# A minibinder against the Spo0A C-terminal domain of Ruminococcus

The target is a Ruminococcus protein containing a sporulation initiation factor Spo0A C-terminal domain, and the sequence shown may be one domain of it: MKKVTEAEVYKLLVRIGVSAGYTGIDYIIRAVFAINAGKVDNLGEVYDIIAKEDNIKSGAVERNIRTAINRAYEHRPRIFSELFSIDSKPTNKLFIYAVVNYFRYGKVGKA

The starting design is a minibinder of 79 residues: MLEFFNPDGRMTPEELLRSARAIIRAARSAPKTDSIRRVLRRLEEALRKVEAQPEPDEDDYYLLAYLAGRLARLVSRAQ

Predicted complex (target, then binder):
């Protein structure tokens, strides 16, 4: 019932080290909302939707997300472990679903 | 284009507001896609909400920063 907000997701991503200067932060947020809303459950479809909306290629969406995540992990690997139990550089899928689950189950505390 | 989307706690509220105003001006001069129109309207509303409060909520600033960054990228691609 209670909806997660764009501000909440953005704040979390900045806290864990995803740079606000990278295009990938915007794509991560849009992917989280698309999956959380239940409209899609396939990252390839998510990339296609974002690519169409922004008039770019799906490969560029995927690459921008990967770059943003990799840099964040390289700078702050401990926070990935602490918040998401992620102990190695994650795939886009692992990270994005970790964020979705964080907001879905964070208030009830059972993941 | 300057990075308007660095709200990681090093950017002051004044810097954030200045960035948002700059991108609003740029967007008003850009070709008007549906995405630009929608995000511009949202950014203007977010800015008004922040400016109307003596002590805006941190989340209001984060929304402002997010929308400013998104609009800046859309405008940049439209040119």
């Amino acid at each position: 019932m209670k909806k997660v907000t764009e501000a909440e997701v953005y704040k979390l991503l900045v806290r864990i080290g995803v740079s606000a200067g990278y295009t990938g932060i915007d794509y991560i947020i849009r992917a989280v909302f698309a999956i959380n809303a239940g409209k899609v459950d396939n990252l390839g479809e998510v990339y296609d939707i974002i690519a169409k909306e922004d008039n770019i290629k799906s490969g560029a969406v995927e690459r921008n997300i990967r770059t943003a995540i990799n840099r964040a992990y390289e700078h702050r690997p401990r926070i990935f472990s602490e918040l998401f139990s992620i102990d190695s550089k994650p795939t886009n899928k692992l990270f994005i679903y970790a964020v979705v689950n964080y907001f879905r189950y964070g208030k009830v505390g059972k993941a | 284009m300057l990075e308007f989307f660095n709200p990681d706690g090093r950017m002051t509220p004044e810097e954030l507001l200045r960035s948002a105003r700059a991108i609003i001006r740029a967007a008003r001069s850009a070709p008007k896609t549906d995405s630009i129109r929608r995000v511009l309207r949202r950014l203007e509303e977010a800015l008004r909400k922040v400016e109307a409060q003596p002590e805006p909520d941190e989340d209001d600033y984060y929304l402002l920063a997010y929308l400013a960054g998104r609009l800046a990228r859309l405008v940049s691609r439209a040119q």

The site is mostly helical. In the starting model, the binder's third helix lies across it, with Glu58, Asp59 and Tyr62 near target Ala7 and Lys11, and Ala65 and Tyr66 against target Tyr10. Further along, Arg70, Arg73 and Arg77 reach target Asp26, Thr23 and Asp54, respectively. From the binder's second helix, Arg42 meets target Glu6.

All structures and effects on binding described here are computed, so they are presumably sensible estimates but are not measurements. Each step applies its substitutions to the running best.

## The binder's N-terminal loop

The first step changes binder Pro7 to Ala, and predicted binding is essentially unchanged. The proline only grazes target Val14 and Ala20, and the alanine sits just as lightly by target Ala20 and Gly21. Elsewhere, binder Arg77 loses its salt bridge to target Asp54 at no apparent cost. The starting design remains the running best.

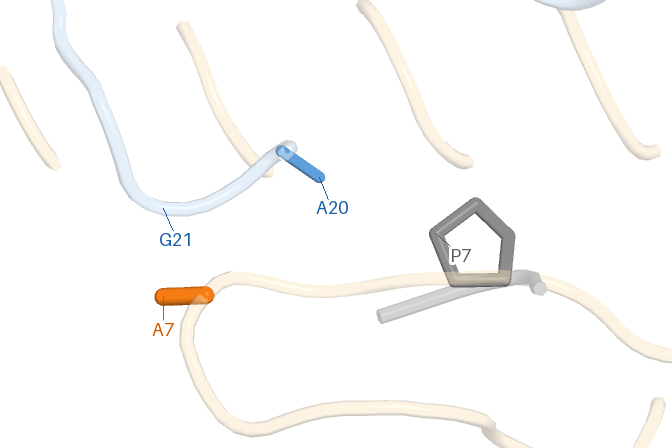
Pro7 to Ala near target Ala20 and Gly21, with the old binder laid onto the new pose, the old side chain gray, the new one orange and target residues blue. These views use one predicted model apiece and draw its polar contacts as dashes; the text follows the consensus of the predictions, so the two can differ.

Glu3 to Phe together with Pro7 to Trp leaves predicted affinity about where it was. Position 3 makes no lasting contact in either form, and the tryptophan, despite its size, only brushes target Tyr10. The Arg77 salt bridge is again absent. Neither aromatic ring seems to find a place to bury itself, and neither is kept.

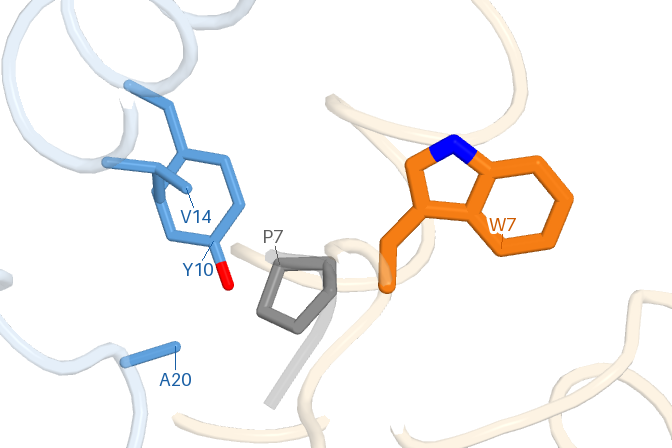
Pro7 to Trp, with target Tyr10, Val14 and Ala20.

## Helices facing target Glu6 to Lys11

With Asp59 to Leu and Ala68 to Ser, both in the third helix, predicted affinity increases. Asp59 forms a salt bridge with target Lys11, but also lies near the like charge of target Glu8. Leucine gives up the bridge and rests against target Ala7 and Glu8. Trading repulsion for nonpolar packing is a plausible explanation, since position 68 stays clear of the target, although the step does not separate the two substitutions. Both enter the running best.

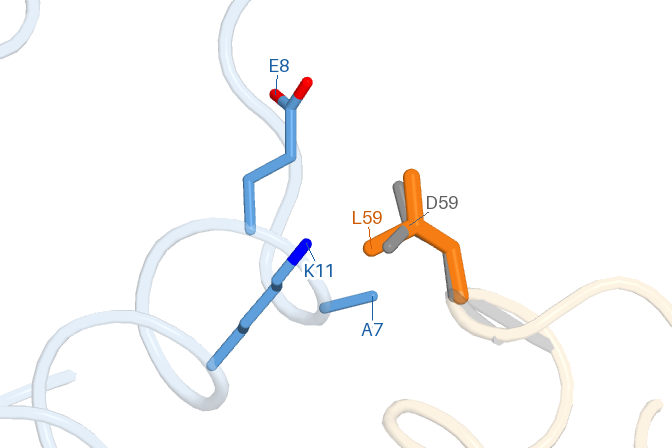
Asp59 to Leu, with target Ala7, Glu8 and Lys11.

The next step combines Leu59 to Met with Tyr66 to Val, and the variant is predicted to bind far worse. In the running best, Tyr66 lies against target Glu6, Tyr10, Asp26 and Ile29 and hydrogen-bonds to that aspartate. A short, branched valine probably cannot span this surface. However, the variant cannot be placed reliably on the target, so its contacts are unknown and the methionine may share the blame.

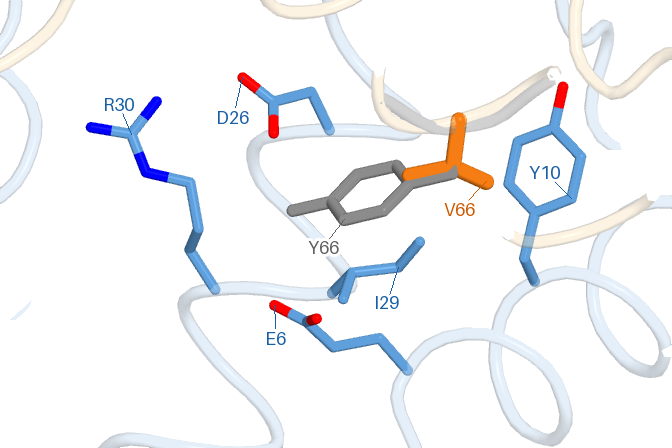
Tyr66 to Val, laid onto the earlier pose, with target Glu6, Tyr10, Asp26, Ile29 and Arg30.

Phe4 to Ser with Glu58 to Gln greatly reduces predicted binding. The salt bridge from Glu58 to target Lys11 becomes a hydrogen bond, while position 4 has no stable contact before or after. Binder Pro7 gains packing against target Tyr10, and binder Asp8 a hydrogen bond to the backbone of target Ala20, without compensating. The charge at 58 may matter because Asp59 is no longer there to pair with the lysine, but an indirect role for Phe4 cannot be excluded.

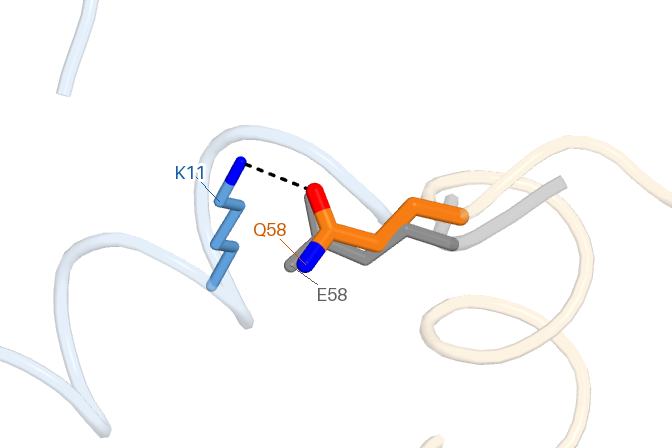
Glu58 to Gln, with target Lys11.

When the only substitution is Arg42 to Met, predicted affinity decreases sharply. Arg42 reaches from the second helix to form a salt bridge with target Glu6. Methionine is also long and flexible but carries no charge, and the variant has no well-defined binding position. This suggests that the ion pair helps to locate the binder.

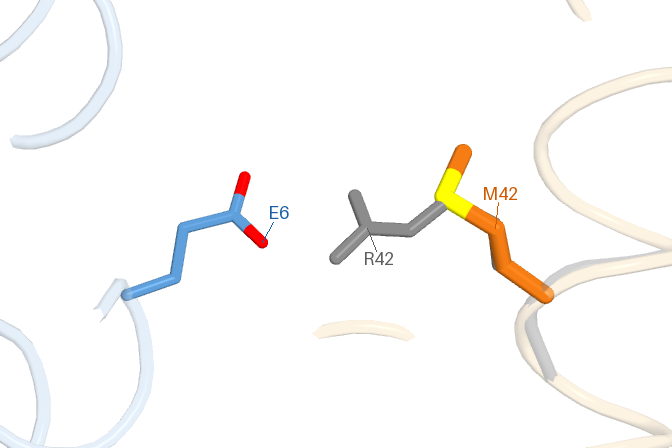
Arg42 to Met, laid onto the earlier pose, with target Glu6.

Arg10 to Glu and Tyr66 to Phe give a binder that is predicted to bind much worse. The phenyl ring still meets target Glu6, Tyr10 and Ile29, but both the packing and the hydrogen bond with target Asp26 disappear. The missing hydroxyl is a likely cause. Binder position 10 makes no persistent contact, though its charge reversal could act indirectly. The running best still carries only Leu59 and Ser68 as substitutions.

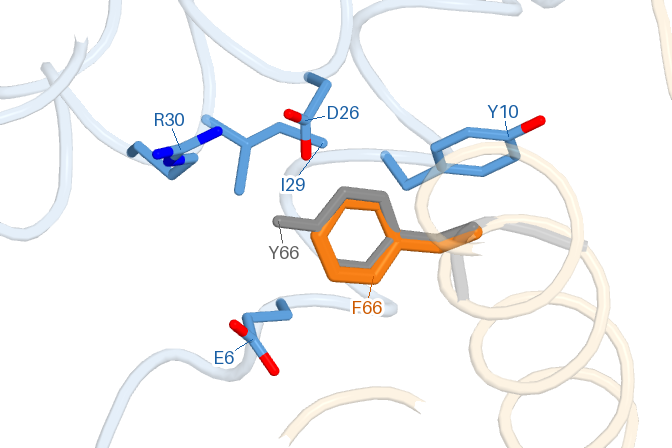
Tyr66 to Phe, with target Glu6, Tyr10, Asp26, Ile29 and Arg30.

## The loop and third helix around target Tyr10

Predicted binding is improved by Asn6 to Thr together with Pro7 to Ala. Neither old residue holds a contact in the running best. Both new ones lightly touch target Ala20 and Gly21, Thr6 also grazes target Tyr10, and the backbone of binder Phe5 gains a hydrogen bond to that tyrosine. The loop appears to settle closer to the target. Ala7 alone made no difference in the starting design, which points to Thr6 or to the combination. Both are carried forward.

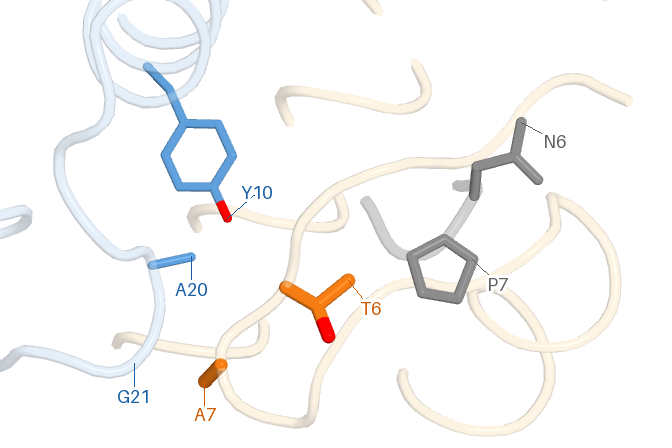
Asn6 to Thr and Pro7 to Ala, with the old binder laid onto the new pose, near target Tyr10, Ala20 and Gly21.

Leu63 to Phe with Leu74 to Glu causes a large decrease in predicted affinity. Both leucines sit at the margin of the interface, Leu63 by target Glu6 and Ala7 and Leu74 by target Asp54. No dependable model of the new complex emerges. A bulkier ring might crowd its neighbours, and a glutamate might repel the aspartate, but such slight contacts do not establish the cause.

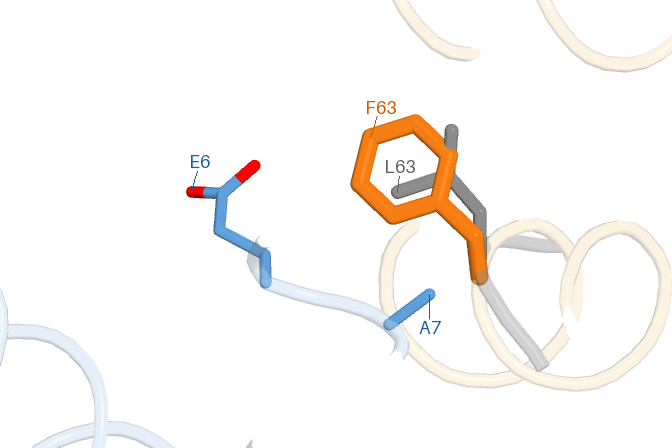
Leu63 to Phe, laid onto the earlier pose, with target Glu6 and Ala7.

Tyr66 to Ile, on its own, reduces predicted binding. Isoleucine keeps the packing against target Glu6, Tyr10 and Ile29 but does not engage target Asp26. Binder Ala65 also leaves target Tyr10, and binder Arg73 loses a hydrogen bond to the backbone of target Ala20. New contacts from Phe5 to target Ala20, Arg70 to target Glu6 and Arg73 to target Asp26 do not make up the difference. Nonpolar bulk apparently replaces only part of what the tyrosine supplies.

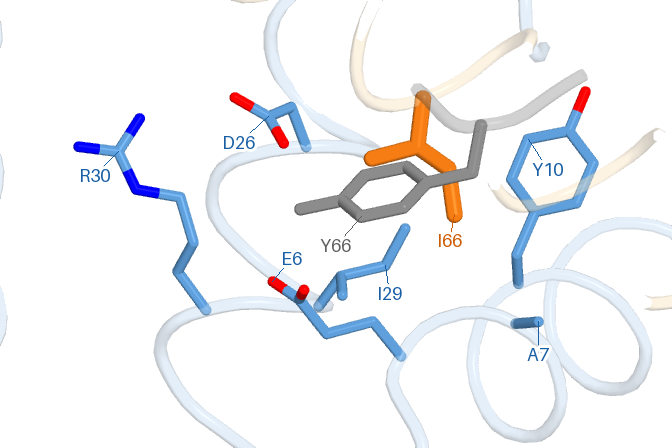
Tyr66 to Ile, with target Glu6, Ala7, Tyr10, Asp26, Ile29 and Arg30.

After Ala7 to Tyr, the binder is predicted to bind about as well as before. The tyrosine skims target Ala20 and Gly21 as alanine does, and adds only a glancing contact with target Tyr10, while Arg77 loses its bridge to target Asp54. A large ring again seems to offer little here, and Ala7 stays.

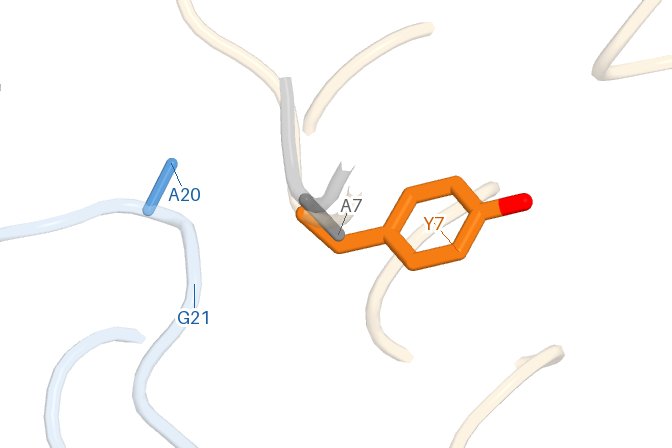
Ala7 to Tyr, with target Ala20 and Gly21.

Phe5 to Asp increases predicted affinity. Like the phenylalanine, the aspartate lies against target Val14 and hydrogen-bonds through its backbone to target Tyr10. A backbone bond needs no particular side chain, which may be why the ring is dispensable, but the unchanged contacts do not explain the gain. Asp5 joins the running best.

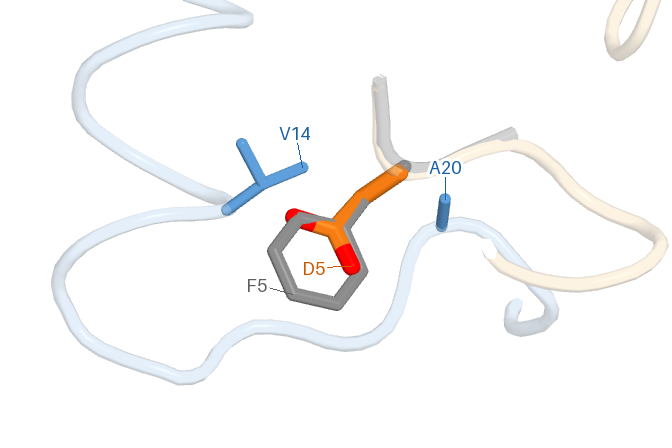
Phe5 to Asp, with target Val14 and Ala20.

## The target's acidic residues and their neighbours

Arg42 to Met paired with Arg73 to Ser strongly reduces predicted binding. The binder adopts a different pose, in which Met42 touches target Glu6 without a salt bridge. Ser73 keeps neither the arginine's packing against target Thr23 nor its hydrogen bond to the backbone of target Ala20. Since Met42 alone was already very damaging, the separate cost of Ser73 is unknown.

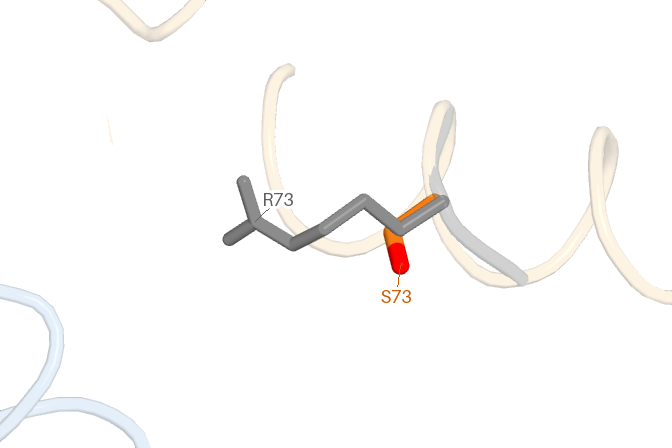
Arg73 to Ser, with the old binder laid onto the new pose and no target residue near enough to draw.

With Tyr66 to Asn, predicted affinity falls steeply, and the binder's placement becomes uncertain. Asparagine can form hydrogen bonds, but it probably lacks both the reach to target Asp26 and the broad surface that tyrosine presents to target Tyr10 and Ile29.

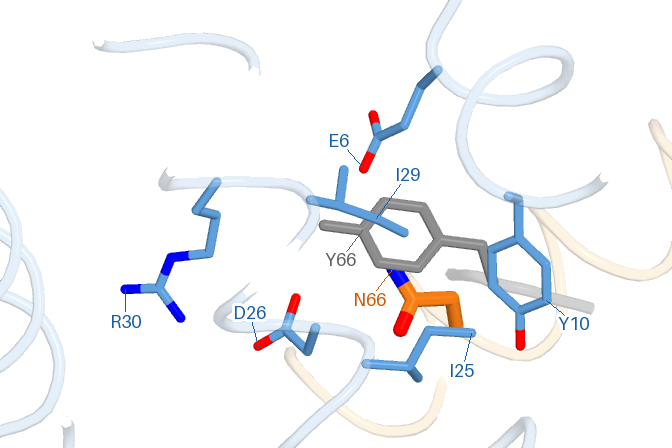
Tyr66 to Asn, with target Glu6, Tyr10, Ile25, Asp26, Ile29 and Arg30.

A step in the second helix, Ser35 to Phe with Arg42 to Pro, makes predicted binding far worse. The hydrogen bond from Ser35 to the backbone of target Glu53 is lost, as is the salt bridge to target Glu6. The binder sits differently, with Pro42 against target Thr5 and Phe35 lacking a regular partner. Besides removing a charge, proline may distort the helix.

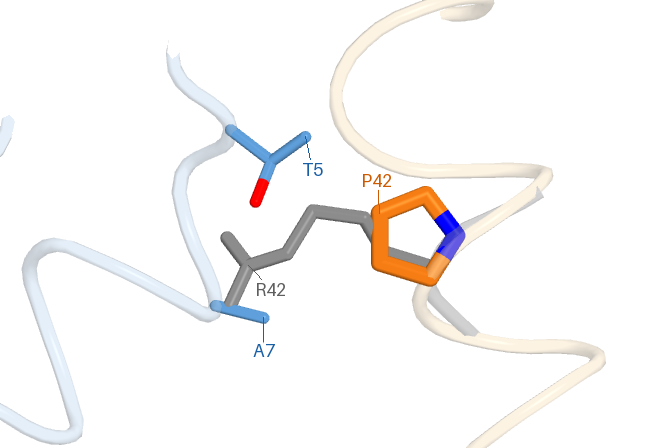
Arg42 to Pro, with the old binder laid onto the new pose, near target Thr5 and Ala7.

The variant carrying Tyr66 to Thr is predicted to bind much worse and yields no trustworthy pose. Threonine has a hydroxyl but holds it close to the backbone, presumably too far from target Asp26, and it offers little surface in place of the ring.

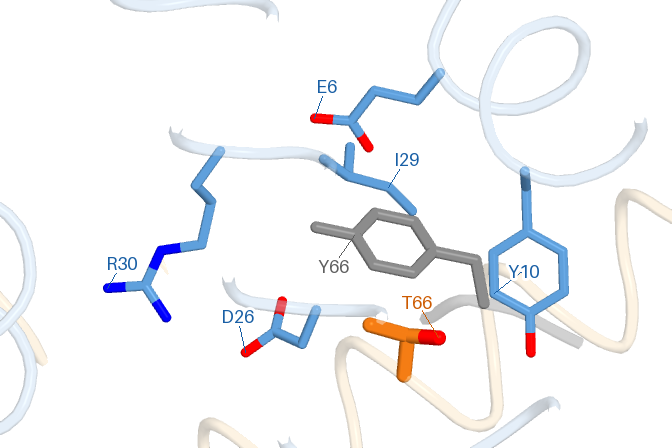
Tyr66 to Thr, laid onto the earlier pose, with target Glu6, Tyr10, Asp26, Ile29 and Arg30.

Arg70 to Lys leaves predicted binding about the same. In the running best, Arg70 forms a salt bridge with target Asp26 while lying against the like-charged target Arg30. Lysine keeps the bridge and stays near Arg30 without packing against it, so either cation seems adequate. The bonds from Ser35 to target Glu53 and from Arg77 to target Asp54 lapse, and the substitution is not adopted.

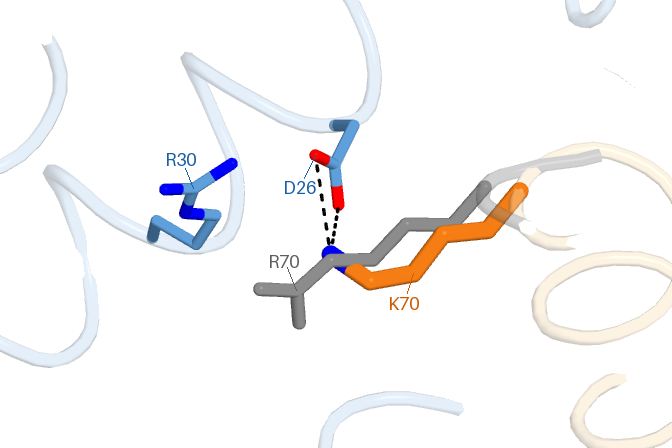
Arg70 to Lys, with target Asp26 and Arg30.

Predicted affinity decreases greatly with Arg42 to Tyr and Ala65 to Met. Tyrosine cannot form the salt bridge to target Glu6, and methionine may be too large where Ala65 fits against target Tyr10. The variant has no reliable pose, and the two effects cannot be told apart.

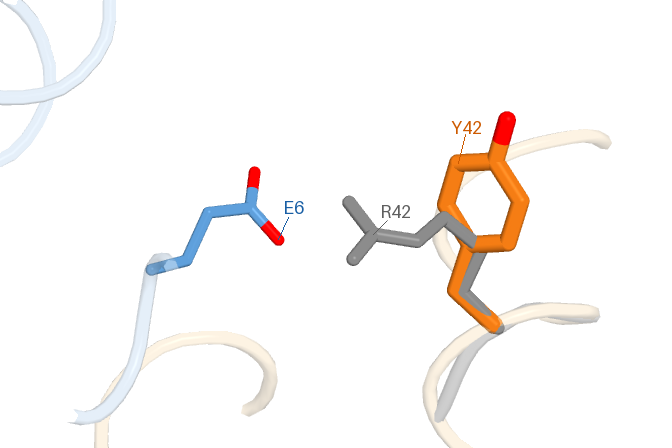
Arg42 to Tyr, laid onto the earlier pose, with target Glu6.

Ser35 to Val with Leu59 to Phe has no clear effect on predicted affinity. Valine gives up the hydrogen bond to target Glu53 and merely brushes it, while phenylalanine keeps the packing against target Ala7 and Glu8 and extends it to target Lys11. Binder Arg77 exchanges its bridge to target Asp54 for contact with target Ile56. These changes may be minor or may cancel, and neither substitution is kept.

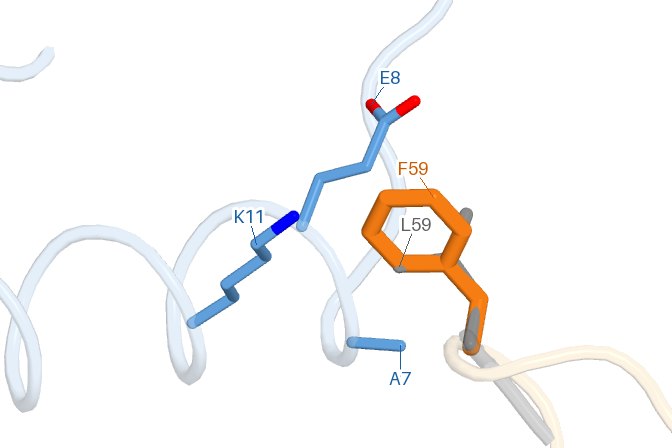
Leu59 to Phe, with target Ala7, Glu8 and Lys11.

## The interface as a whole

The best design overall carries Phe5 to Asp, Asn6 to Thr, Pro7 to Ala, Asp59 to Leu and Ala68 to Ser, and is predicted to bind far better than the start, with a confidently modelled interface.

Its sequence is: MLEFDTADGRMTPEELLRSARAIIRAARSAPKTDSIRRVLRRLEEALRKVEAQPEPDELDYYLLAYLSGRLARLVSRAQ

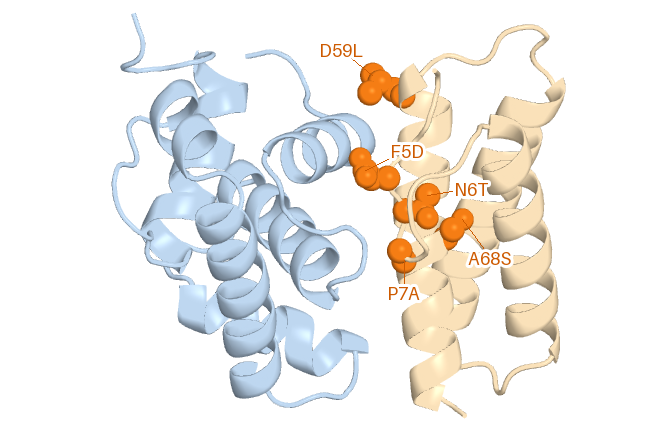
The final complex, with the target pale blue, the binder pale orange and side chains that differ from the start as orange spheres.

The predictions favor a binder anchored by Tyr66 and Arg42. Tyrosine combines a ring that covers target Tyr10 and Ile29 with a hydroxyl that reaches target Asp26, and every variant replacing it is predicted to bind worse. So is every variant that removes the positive charge facing target Glu6. Glu58 opposite target Lys11, a small Ala65, Arg73 and the leucines at 63 and 74 are worth keeping, although each was changed only alongside another residue. Tyr62 lies against target Ala7, Tyr10 and Lys11 but is untested.

Around this core, the predictions favor a nonpolar residue at 59, Leu or Phe, over an acid beside target Glu8. They accept Arg or Lys at 70, and prefer a loop of Asp5, Thr6 and Ala7 whose backbone bonds to target Tyr10. The polar contacts of Ser35 and Arg77 appear dispensable, and large rings at 7 bring no predicted gain. The substitutions most clearly to avoid are those that shorten the side chain at 66 or neutralize the one at 42.